The starting design was an antibody Fv modelled against a CTAG/Pcc1 family protein, sitting mainly along one target helix.

Target sequence: MSSDPDWHTITIRIPFASAKHALIAMQAIQVDAELQPHAVKRTLSVEEDVLIATFDTLTVRLARLTVNSFLENVDLVVRTLQEFGPQADHRPS

Starting design: VH: QVQLQQWGAGLLKPSETLSLTCAVYGGSLRGKMWSWIRQPPGKGLEWIGEIYRRGTAYYNPSLKSRVTMSVDTSKNQFSLKVSSVTAADTAVYFCAREELGDDGLDVWGKGTTVTVSS VL: QSVLTQPPSASGTPGQRVSISCSGSSSNIGRGPVWWYQQLPGTAPKLLIFTNNKRPSGVPDRFSGSKSGTSASLAISGLRSEDEADYYCAAEDRILGVDVFGTGTKVTVL

Predicted structure:
């Protein structure tokens, strides 16, 4: 990922109950493709049960928005997994 | 189409607390920056701060000691409080939204005129 | 702290081109995008230009923006009476992480 002198880089690590839950979260969040590739670069990966998100952004305020939006999505996914976690494999599609 | 409706008391005495509320219609609080900006009479714009749905806020350092912002997710609203007001806080106060970070403040409320008696 | 300096006024006759400068520093315009806002009399500001030179939907192409070094410029070609307004540039202060607005330029159509 490009790390221009004018860009900000933030890495966030979110532990989940399992690698399966971390992967589900990554897949759910990945659906939101970046709409501003000239200003935001997002990299998502999973290591064991940890979701890792790295953001490169042009401005501090864009970093704040992107991180807060990501955390809002993580909160939603975590709530969904807690509500339907054991039943995730039986969830109607 | 997203619209912002704002309200609050417009006439205050020195030392009182200014309290303004902004309601969001036609959209969600998620994934956006929710800002307050003020404009003293005949003067330019001053950014006060921003808040996110999760409740995290960032404030202009010049005002940080007196400013508190909050979100009520159940009402789809966000609010501003400015404590210990003086005549210098007389201004039109706007709420605004920024959607994608570098889009700027793309939706604005109509403004609330606040006068602090001298 | 960071202040974006604009001329206090600019004027032209209908059909003319008017340019508004915005002077900043390496901590703001020099390192990030610039926005422009139009404020018609008695109304809230409206986003006019984002990311230096891009127009939101509904903003006519006679409004254009540019940025060079630590300065930015808004140009209005084919000036019309409805363009009479205050114009503000804005940028992020990279040290404080806040938005700063320019001092404002009043455009008068003669």
């Amino acid at each position: 990922m490009s790390s221009d002198p004018d860009w900000h880089t933030i890495t966030i690590r979110i532990p989940f109950a399992s690698a399966k839950h971390a992967l589900i979260a990554m897949q759910a969040i990945q659906v939101d493709a970046e709409l501003q590739p000239h200003a935001v670069k997002r990299t998502l990966s999973v290591e064991e049960d940890v979701l890792i998100a790295t953001f490169d952004t042009l401005t501090v305020r864009l970093a704040r928005l992107t991180v807060n939006s990501f955390l809002e999505n993580v909160d939603l996914v975590v709530r969904t997994l807690q509500e339907f976690g054991p039943q995730a494999d039986h969830r109607p599609s | 189409q997203v619209q912002l409706q704002q309200w609050g008391a417009g006439l205050l005495k020195p030392s009182e607390t200014l309290s303004l509320t902004c309601a969001v219609y036609g959209g969600s609080l998620r994934g956006k920056m929710w800002s307050w900006i003020r404009q003293p009479p005949g003067k330019g714009l001053e950014w006060i701060g921003e808040i996110y749905r999760r409740g995290t806020a960032y404030y202009n350092p010049s005002l940080k000691s007196r400013v508190t912002m909050s979100v009520d997710t159940s009402k789809n609203q966000f609010s501003l409080k400015v404590s210990s007001v003086t005549a210098a806080d007389t201004a039109v106060y706007f709420c605004a939204r920024e959607e994608l970070g570098d889009d700027g403040l793309d939706v604005w409320g109509k403004g609330t005129t606040v006068t602090v008696s001298s | 702290q960071s202040v974006l300096t604009q001329p206090p006024s600019a004027s032209g006759t209908p059909g003319q081109r008017v340019s508004i400068s915005c002077s900043g520093s390496s901590s703001n315009i020099g390192r990030g995008p610039v926005w422009w806002y139009q404020q018609l009399p008695g109304t809230a500001p409206k986003l006019l230009i984002f990311t230096n030179n891009k127009r939101p939907s509904g903003v006519p192409d006679r409004f254009s923006g540019s940025k060079s070094g630590t300065s930015a410029s808004l140009a209005i070609s084919g000036l019309r009476s409805e363009d009479e307004a205050d114009y503000y540039c804005a940028a992020e202060d990279r040290i404080l992480g806040v938005d700063v607005f320019g001092t404002g330029t009043k455009v008068t159509v003669l």

Numbering is sequential along each chain. The heavy chain covered the helix from target Arg61 to Asp75, with acidic side chains at its basic end, tyrosines in the middle and arginines at its acidic end. The light chain met the start of the helix, around target Val60 and Arg61, and reached target Asp6 and His8. All structures and binding effects here were computed, and none was measured.

Each step made one change to the parent, the best design up to that point.

## Step 1: heavy-chain E50Y

Model output for heavy-chain E50Y showed severely impaired binding. Glu50, in CDR-H2, had formed salt bridges with target Arg61 and Arg64, whereas the variant could not be placed reliably. Putting a bulky, neutral ring beside two positive charges probably cost both charge pairing and fit. The starting design remained the parent.

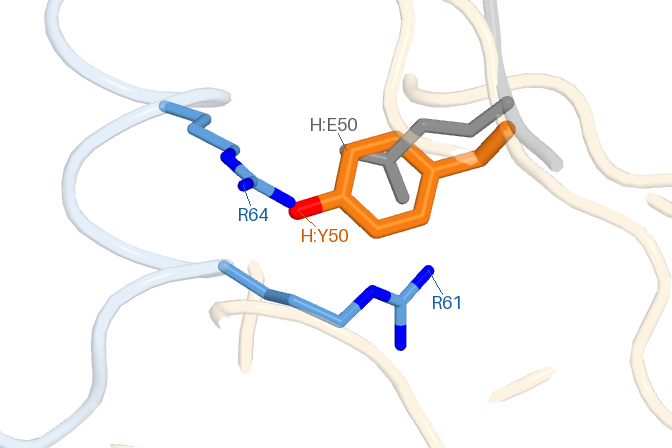
Heavy-chain E50Y overlaid on the parent's pose, with the old side chain gray, the new one orange, and target Arg61 and Arg64 blue. Only one of the repeated predictions is pictured each time, with dashes for its possible hydrogen bonds; the text counts only contacts that most of the models share.

## Step 2: heavy-chain Y58F

The predicted effect of heavy-chain Y58F on binding was detrimental. Tyr58, in CDR-H2, had rested against target Arg64, and the variant had no dependable pose. Phenylalanine keeps the ring and lacks only the hydroxyl, which suggested that the hydroxyl mattered. Tyrosine stayed.

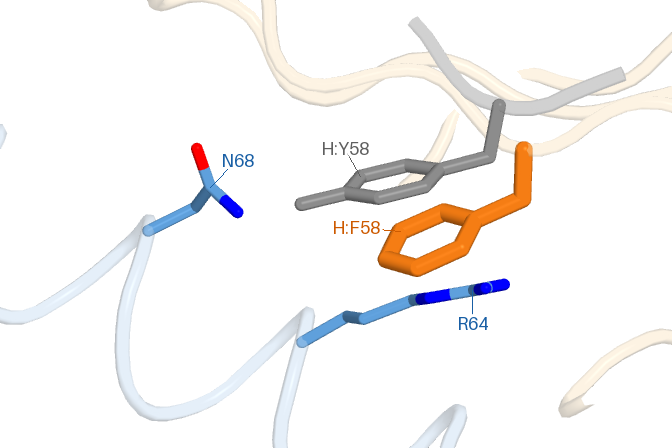
Heavy-chain Y58F overlaid on the parent's pose, with target Arg64 and Asn68.

## Step 3: heavy-chain Y58Q

Heavy-chain Y58Q was expected to lower affinity for the target. Glutamine can form hydrogen bonds but lacks the flat ring that had lain against target Arg64, and no convincing pose emerged. Together with step 2, this implied a need for both ring and polar tip. The change was dropped.

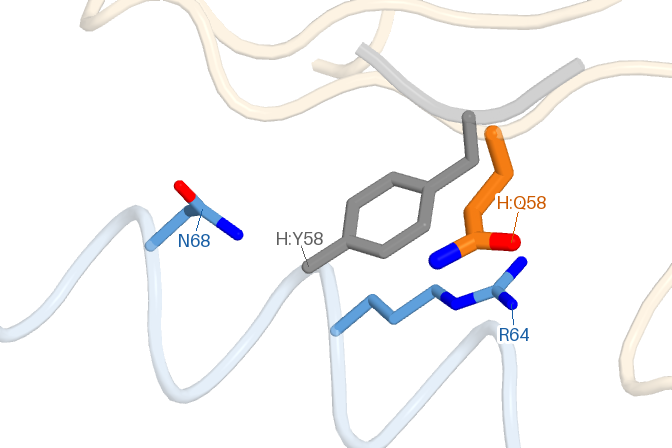
Heavy-chain Y58Q overlaid on the parent's pose, with target Arg64 and Asn68.

## Step 4: heavy-chain T56S

For this binder, heavy-chain T56S was computed to be roughly binding-neutral. Both threonine and serine only grazed target Asn68 from CDR-H2, so the missing methyl group probably contributed little. Elsewhere, light-chain Arg94 stopped packing against target Asp6. The parent was unchanged.

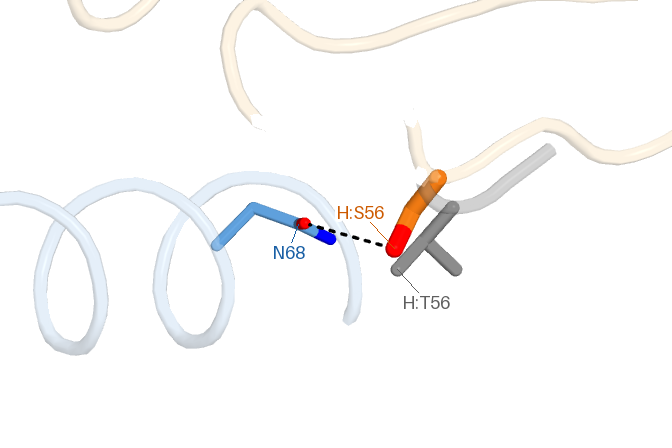
Heavy-chain T56S beside target Asn68.

## Step 5: heavy-chain E98L

With heavy-chain E98L present, the binder's hold on the target was predicted to tighten. Glu98, in CDR-H3, had formed a salt bridge with target Arg61, and leucine packed against that residue instead. The arginine already had acidic partners in heavy-chain Glu50 and light-chain Asp99, so nonpolar contact may have been worth more than another charge.

Nearby, heavy-chain Arg30 gained contacts with target Glu72 and Asn73, while heavy-chain Gly31 lost its backbone hydrogen bond to that glutamate. This variant became the parent.

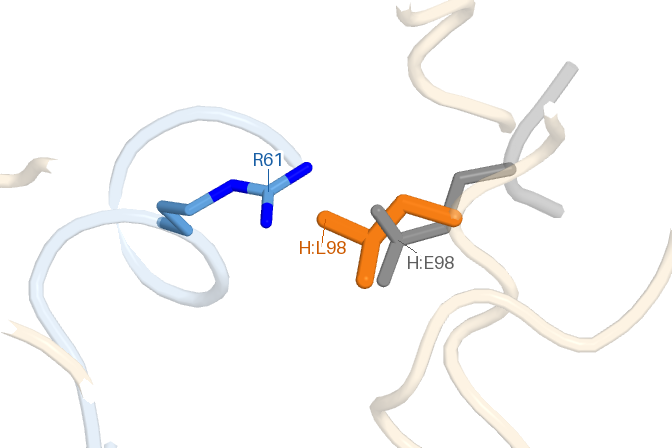
Heavy-chain E98L beside target Arg61.

## Step 6: heavy-chain K32Y

Carrying heavy-chain K32Y, the design was modelled as a much weaker binder than the parent. Lys32, in CDR-H1, had only brushed target Leu65, and tyrosine made no consistent contact. The pose shifted: heavy-chain Leu100 gained packing against target Leu62 and Leu65, but heavy-chain Arg30 lost its contacts with target Glu72 and Asn73. The damage therefore seemed indirect, and lysine was kept.

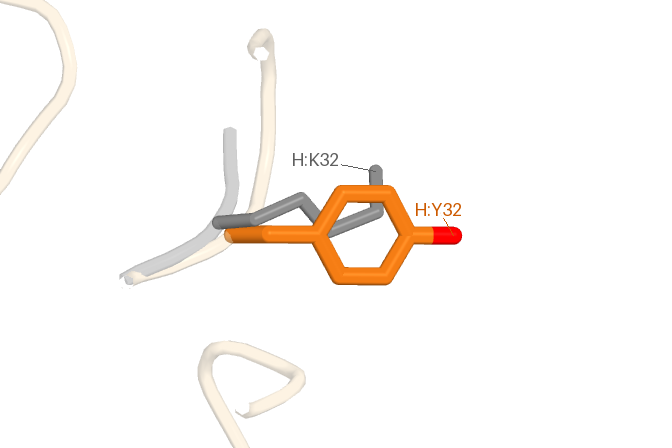
Heavy-chain K32Y, with the parent overlaid on the variant's pose.

## Step 7: heavy-chain R54S

Model output for heavy-chain R54S showed essentially unaltered binding. Arg54, in CDR-H2, had formed salt bridges with target Glu72 and Asp75 but also lay near target Arg79. Serine made only glancing contact with target Asn68. Relief from repulsion between the arginines may have offset the lost attraction. The change was not carried forward.

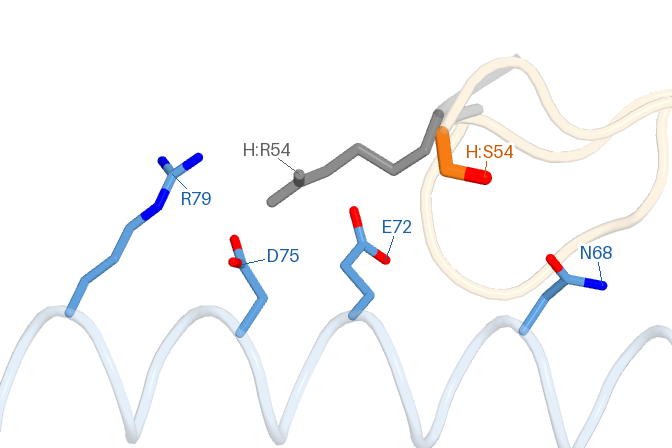
Heavy-chain R54S with target Asn68, Glu72, Asp75 and Arg79.

## Step 8: light-chain P33R

The computed effect of light-chain P33R on binding was strongly detrimental. Pro33, in CDR-L1, had nestled against target Leu58 and Thr59, just before the helix. The variant gave no trustworthy pose, perhaps because a long, positive side chain suited this close fit less than a compact, rigid ring. Proline stayed.

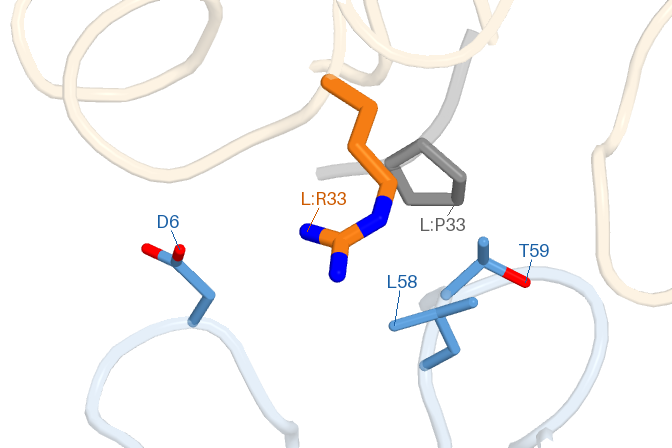
Light-chain P33R with target Asp6, Leu58 and Thr59.

## Step 9: heavy-chain Y58F

Heavy-chain Y58F, now made in the parent carrying E98L, was expected to lower affinity sharply. Here Tyr58 both lay against target Arg64 and hydrogen-bonded to target Asn68. Phenylalanine cannot make that bond, and again the variant could not be placed with confidence. This supported a role for the hydroxyl, and tyrosine was retained.

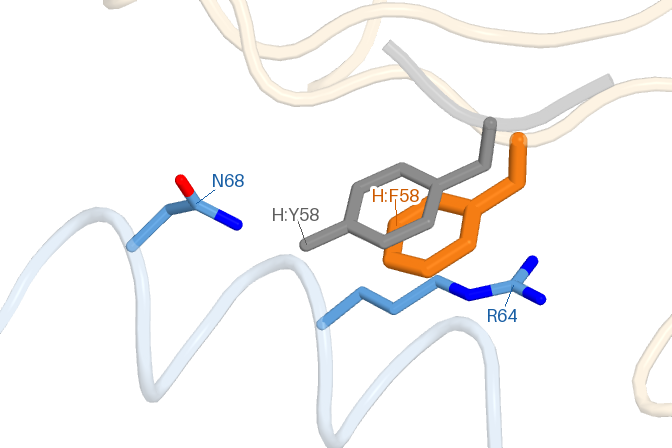
Heavy-chain Y58F overlaid on the parent's pose, beside target Arg64 and Asn68.

## Step 10: heavy-chain L98F

For this binder, heavy-chain L98F was predicted to hinder binding greatly. Leucine had packed against target Arg61, and phenylalanine reached target Leu62 and Leu65 as well. However, heavy-chain Arg30 lost its salt bridge to target Glu72 and its hydrogen bond to target Asn73. The ring may have been too bulky to fit without disturbing its surroundings. Leucine stayed.

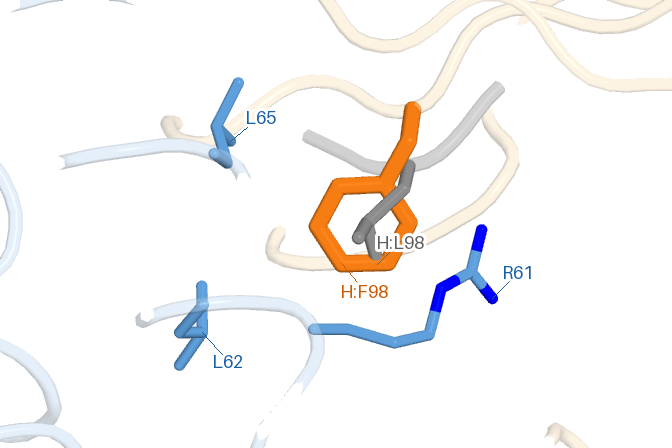
Heavy-chain L98F with target Arg61, Leu62 and Leu65.

## Step 11: light-chain G97E

With light-chain G97E in place, the modelled hold on the target tightened. This CDR-L3 position kept its backbone hydrogen bond to target Arg64, and the new side chain added packing against target Val60. A negative charge plausibly also suited this basic end of the helix.

Target Arg61 gained a hydrogen bond to the backbone of heavy-chain Asp103, while losing its salt bridge with heavy-chain Glu50 and contacts with heavy-chain Ser35 and Trp47. The variant became the parent.

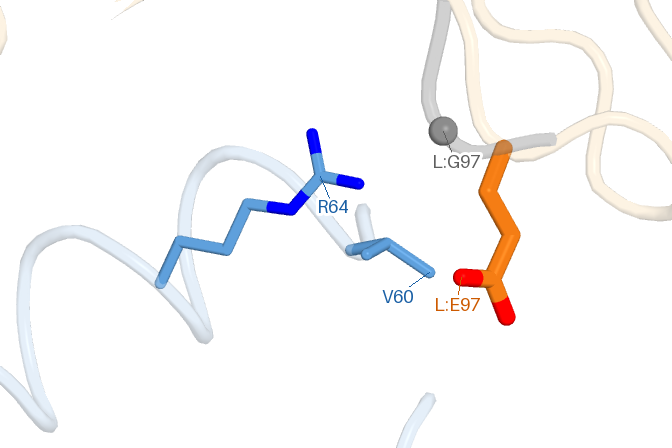
Light-chain G97E with target Val60 and Arg64.

## Step 12: light-chain E92S

Carrying light-chain E92S, the design was predicted to bind far more weakly than the parent. Glu92, in CDR-L3, had packed against target Thr59 and Val60 and hydrogen-bonded to the backbone of target Val60 and Arg61. Serine kept only the threonine contact. A carboxylate suits the exposed backbone amides at the start of a helix, and serine was probably too short to reach them. The change was dropped.

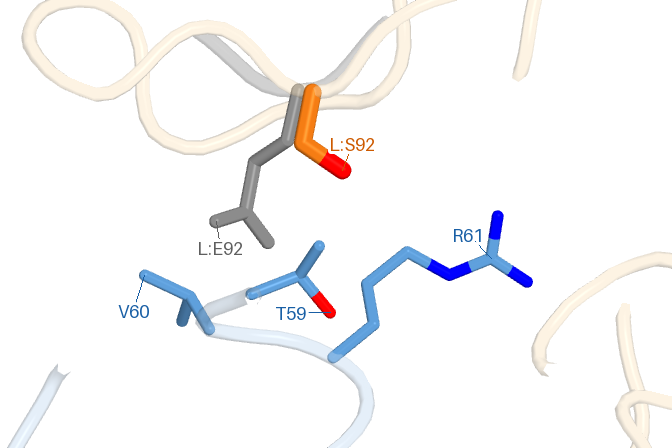
Light-chain E92S with target Thr59, Val60 and Arg61.

## Step 13: heavy-chain R53M

Model output for heavy-chain R53M showed greatly impaired binding. Arg53, in CDR-H2, had formed a salt bridge with target Glu72, which methionine scarcely reached. Packing was also lost between heavy-chain Tyr52 and that glutamate, and between light-chain Glu97 and target Val60. A long side chain without the charge was apparently insufficient, and arginine stayed.

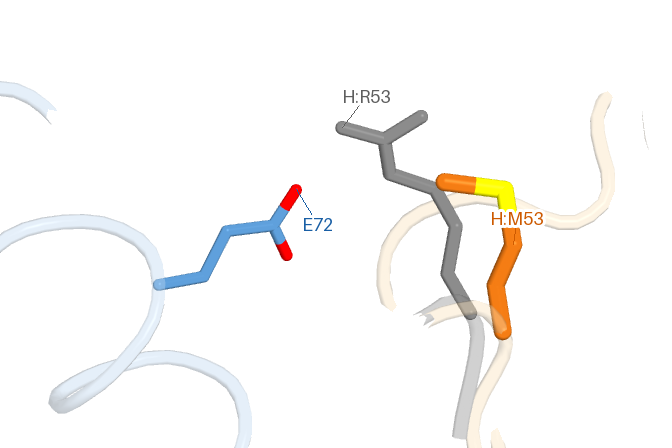
Heavy-chain R53M beside target Glu72.

## Step 14: light-chain E97W

The predicted effect of light-chain E97W on binding was highly detrimental. Tryptophan preserved both the packing against target Val60 and the backbone bond to target Arg64, so local contacts did not explain the result. Lost charge or added bulk may have mattered. Farther away, heavy-chain Arg30 and light-chain Lys54 lost packing against target Glu72 and His38, respectively. Glutamate was kept.

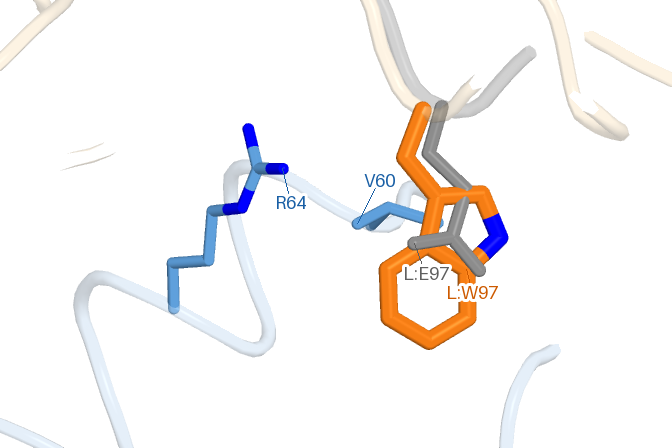
Light-chain E97W with target Val60 and Arg64.

## Step 15: heavy-chain M33G

Heavy-chain M33G was expected to raise affinity for the target. Met33, in CDR-H1, had lain against target Arg64 and Leu65, whereas glycine only skimmed the leucine. Target Glu72 regained its bond to the heavy-chain Gly31 backbone and its packing with heavy-chain Arg53, and heavy-chain Tyr52 settled against target Arg64. Heavy-chain Arg30 let go of target Glu72 and Asn73.

Removing the side chain may have let its neighbours sit better against the helix. This variant became the parent.

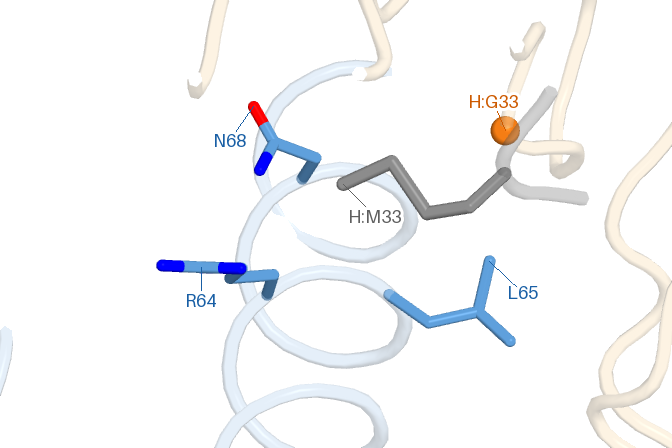
Heavy-chain M33G with target Arg64, Leu65 and Asn68.

## Step 16: heavy-chain K32Y

For this parent, heavy-chain K32Y was computed to be about binding-neutral. Both residues only brushed target Leu65, and heavy-chain Arg30 gained packing against target Glu72 and a hydrogen bond to its backbone. The same change had been very costly in step 6. The adjacent glycine may have made room, although the two parents also differed by light-chain G97E. The change was not kept.

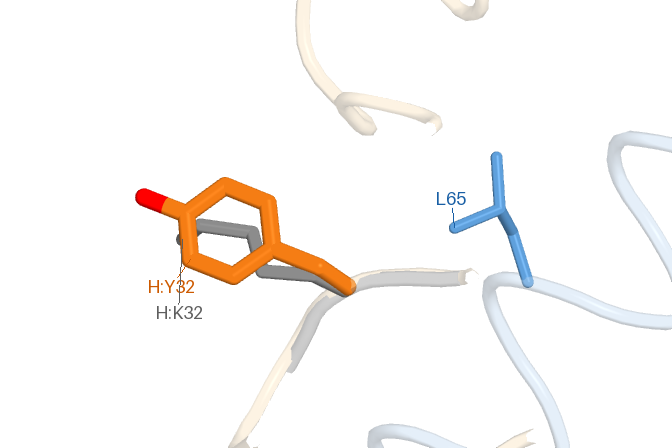
Heavy-chain K32Y beside target Leu65.

## The final design

The best design overall came from step 15 and combined heavy-chain E98L+M33G with light-chain G97E. It was predicted to bind far better than the start, with a confidently modelled interface.

Final sequence: VH: QVQLQQWGAGLLKPSETLSLTCAVYGGSLRGKGWSWIRQPPGKGLEWIGEIYRRGTAYYNPSLKSRVTMSVDTSKNQFSLKVSSVTAADTAVYFCARLELGDDGLDVWGKGTTVTVSS VL: QSVLTQPPSASGTPGQRVSISCSGSSSNIGRGPVWWYQQLPGTAPKLLIFTNNKRPSGVPDRFSGSKSGTSASLAISGLRSEDEADYYCAAEDRILEVDVFGTGTKVTVL

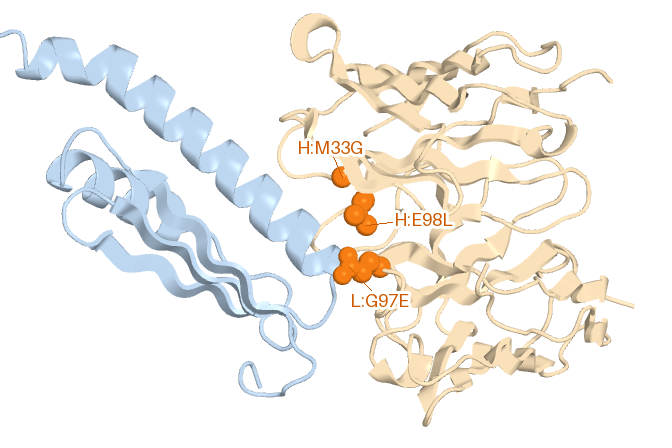
The whole final complex, with the target pale blue, the binder pale orange and the side chains that differ from the start as orange spheres.

## What this target wants

At the basic start of the target helix, the predictions favored light-chain Glu92 to bond with the backbone, light-chain Glu97 against target Val60, and compact light-chain Pro33 on the preceding loop. Target Arg61 was best served by mixed partners: a salt bridge from light-chain Asp99, which was never varied, and a medium-sized nonpolar side chain at heavy-chain position 98.

Farther along, they favored heavy-chain Tyr58, with its ring on target Arg64 and its hydroxyl at target Asn68, and glycine over methionine at heavy-chain position 33. Positive charge facing target Glu72 appeared important at heavy-chain position 53, while positions 54 and 56 of that chain tolerated serine.

The predictions argued against removing those key polar groups, and against placing arginine at light-chain position 33 or aromatic rings at heavy-chain positions 50 and 98 or light-chain position 97. Tyrosine at heavy-chain position 32 was neutral at best, with a cost that depended on the rest of the binder.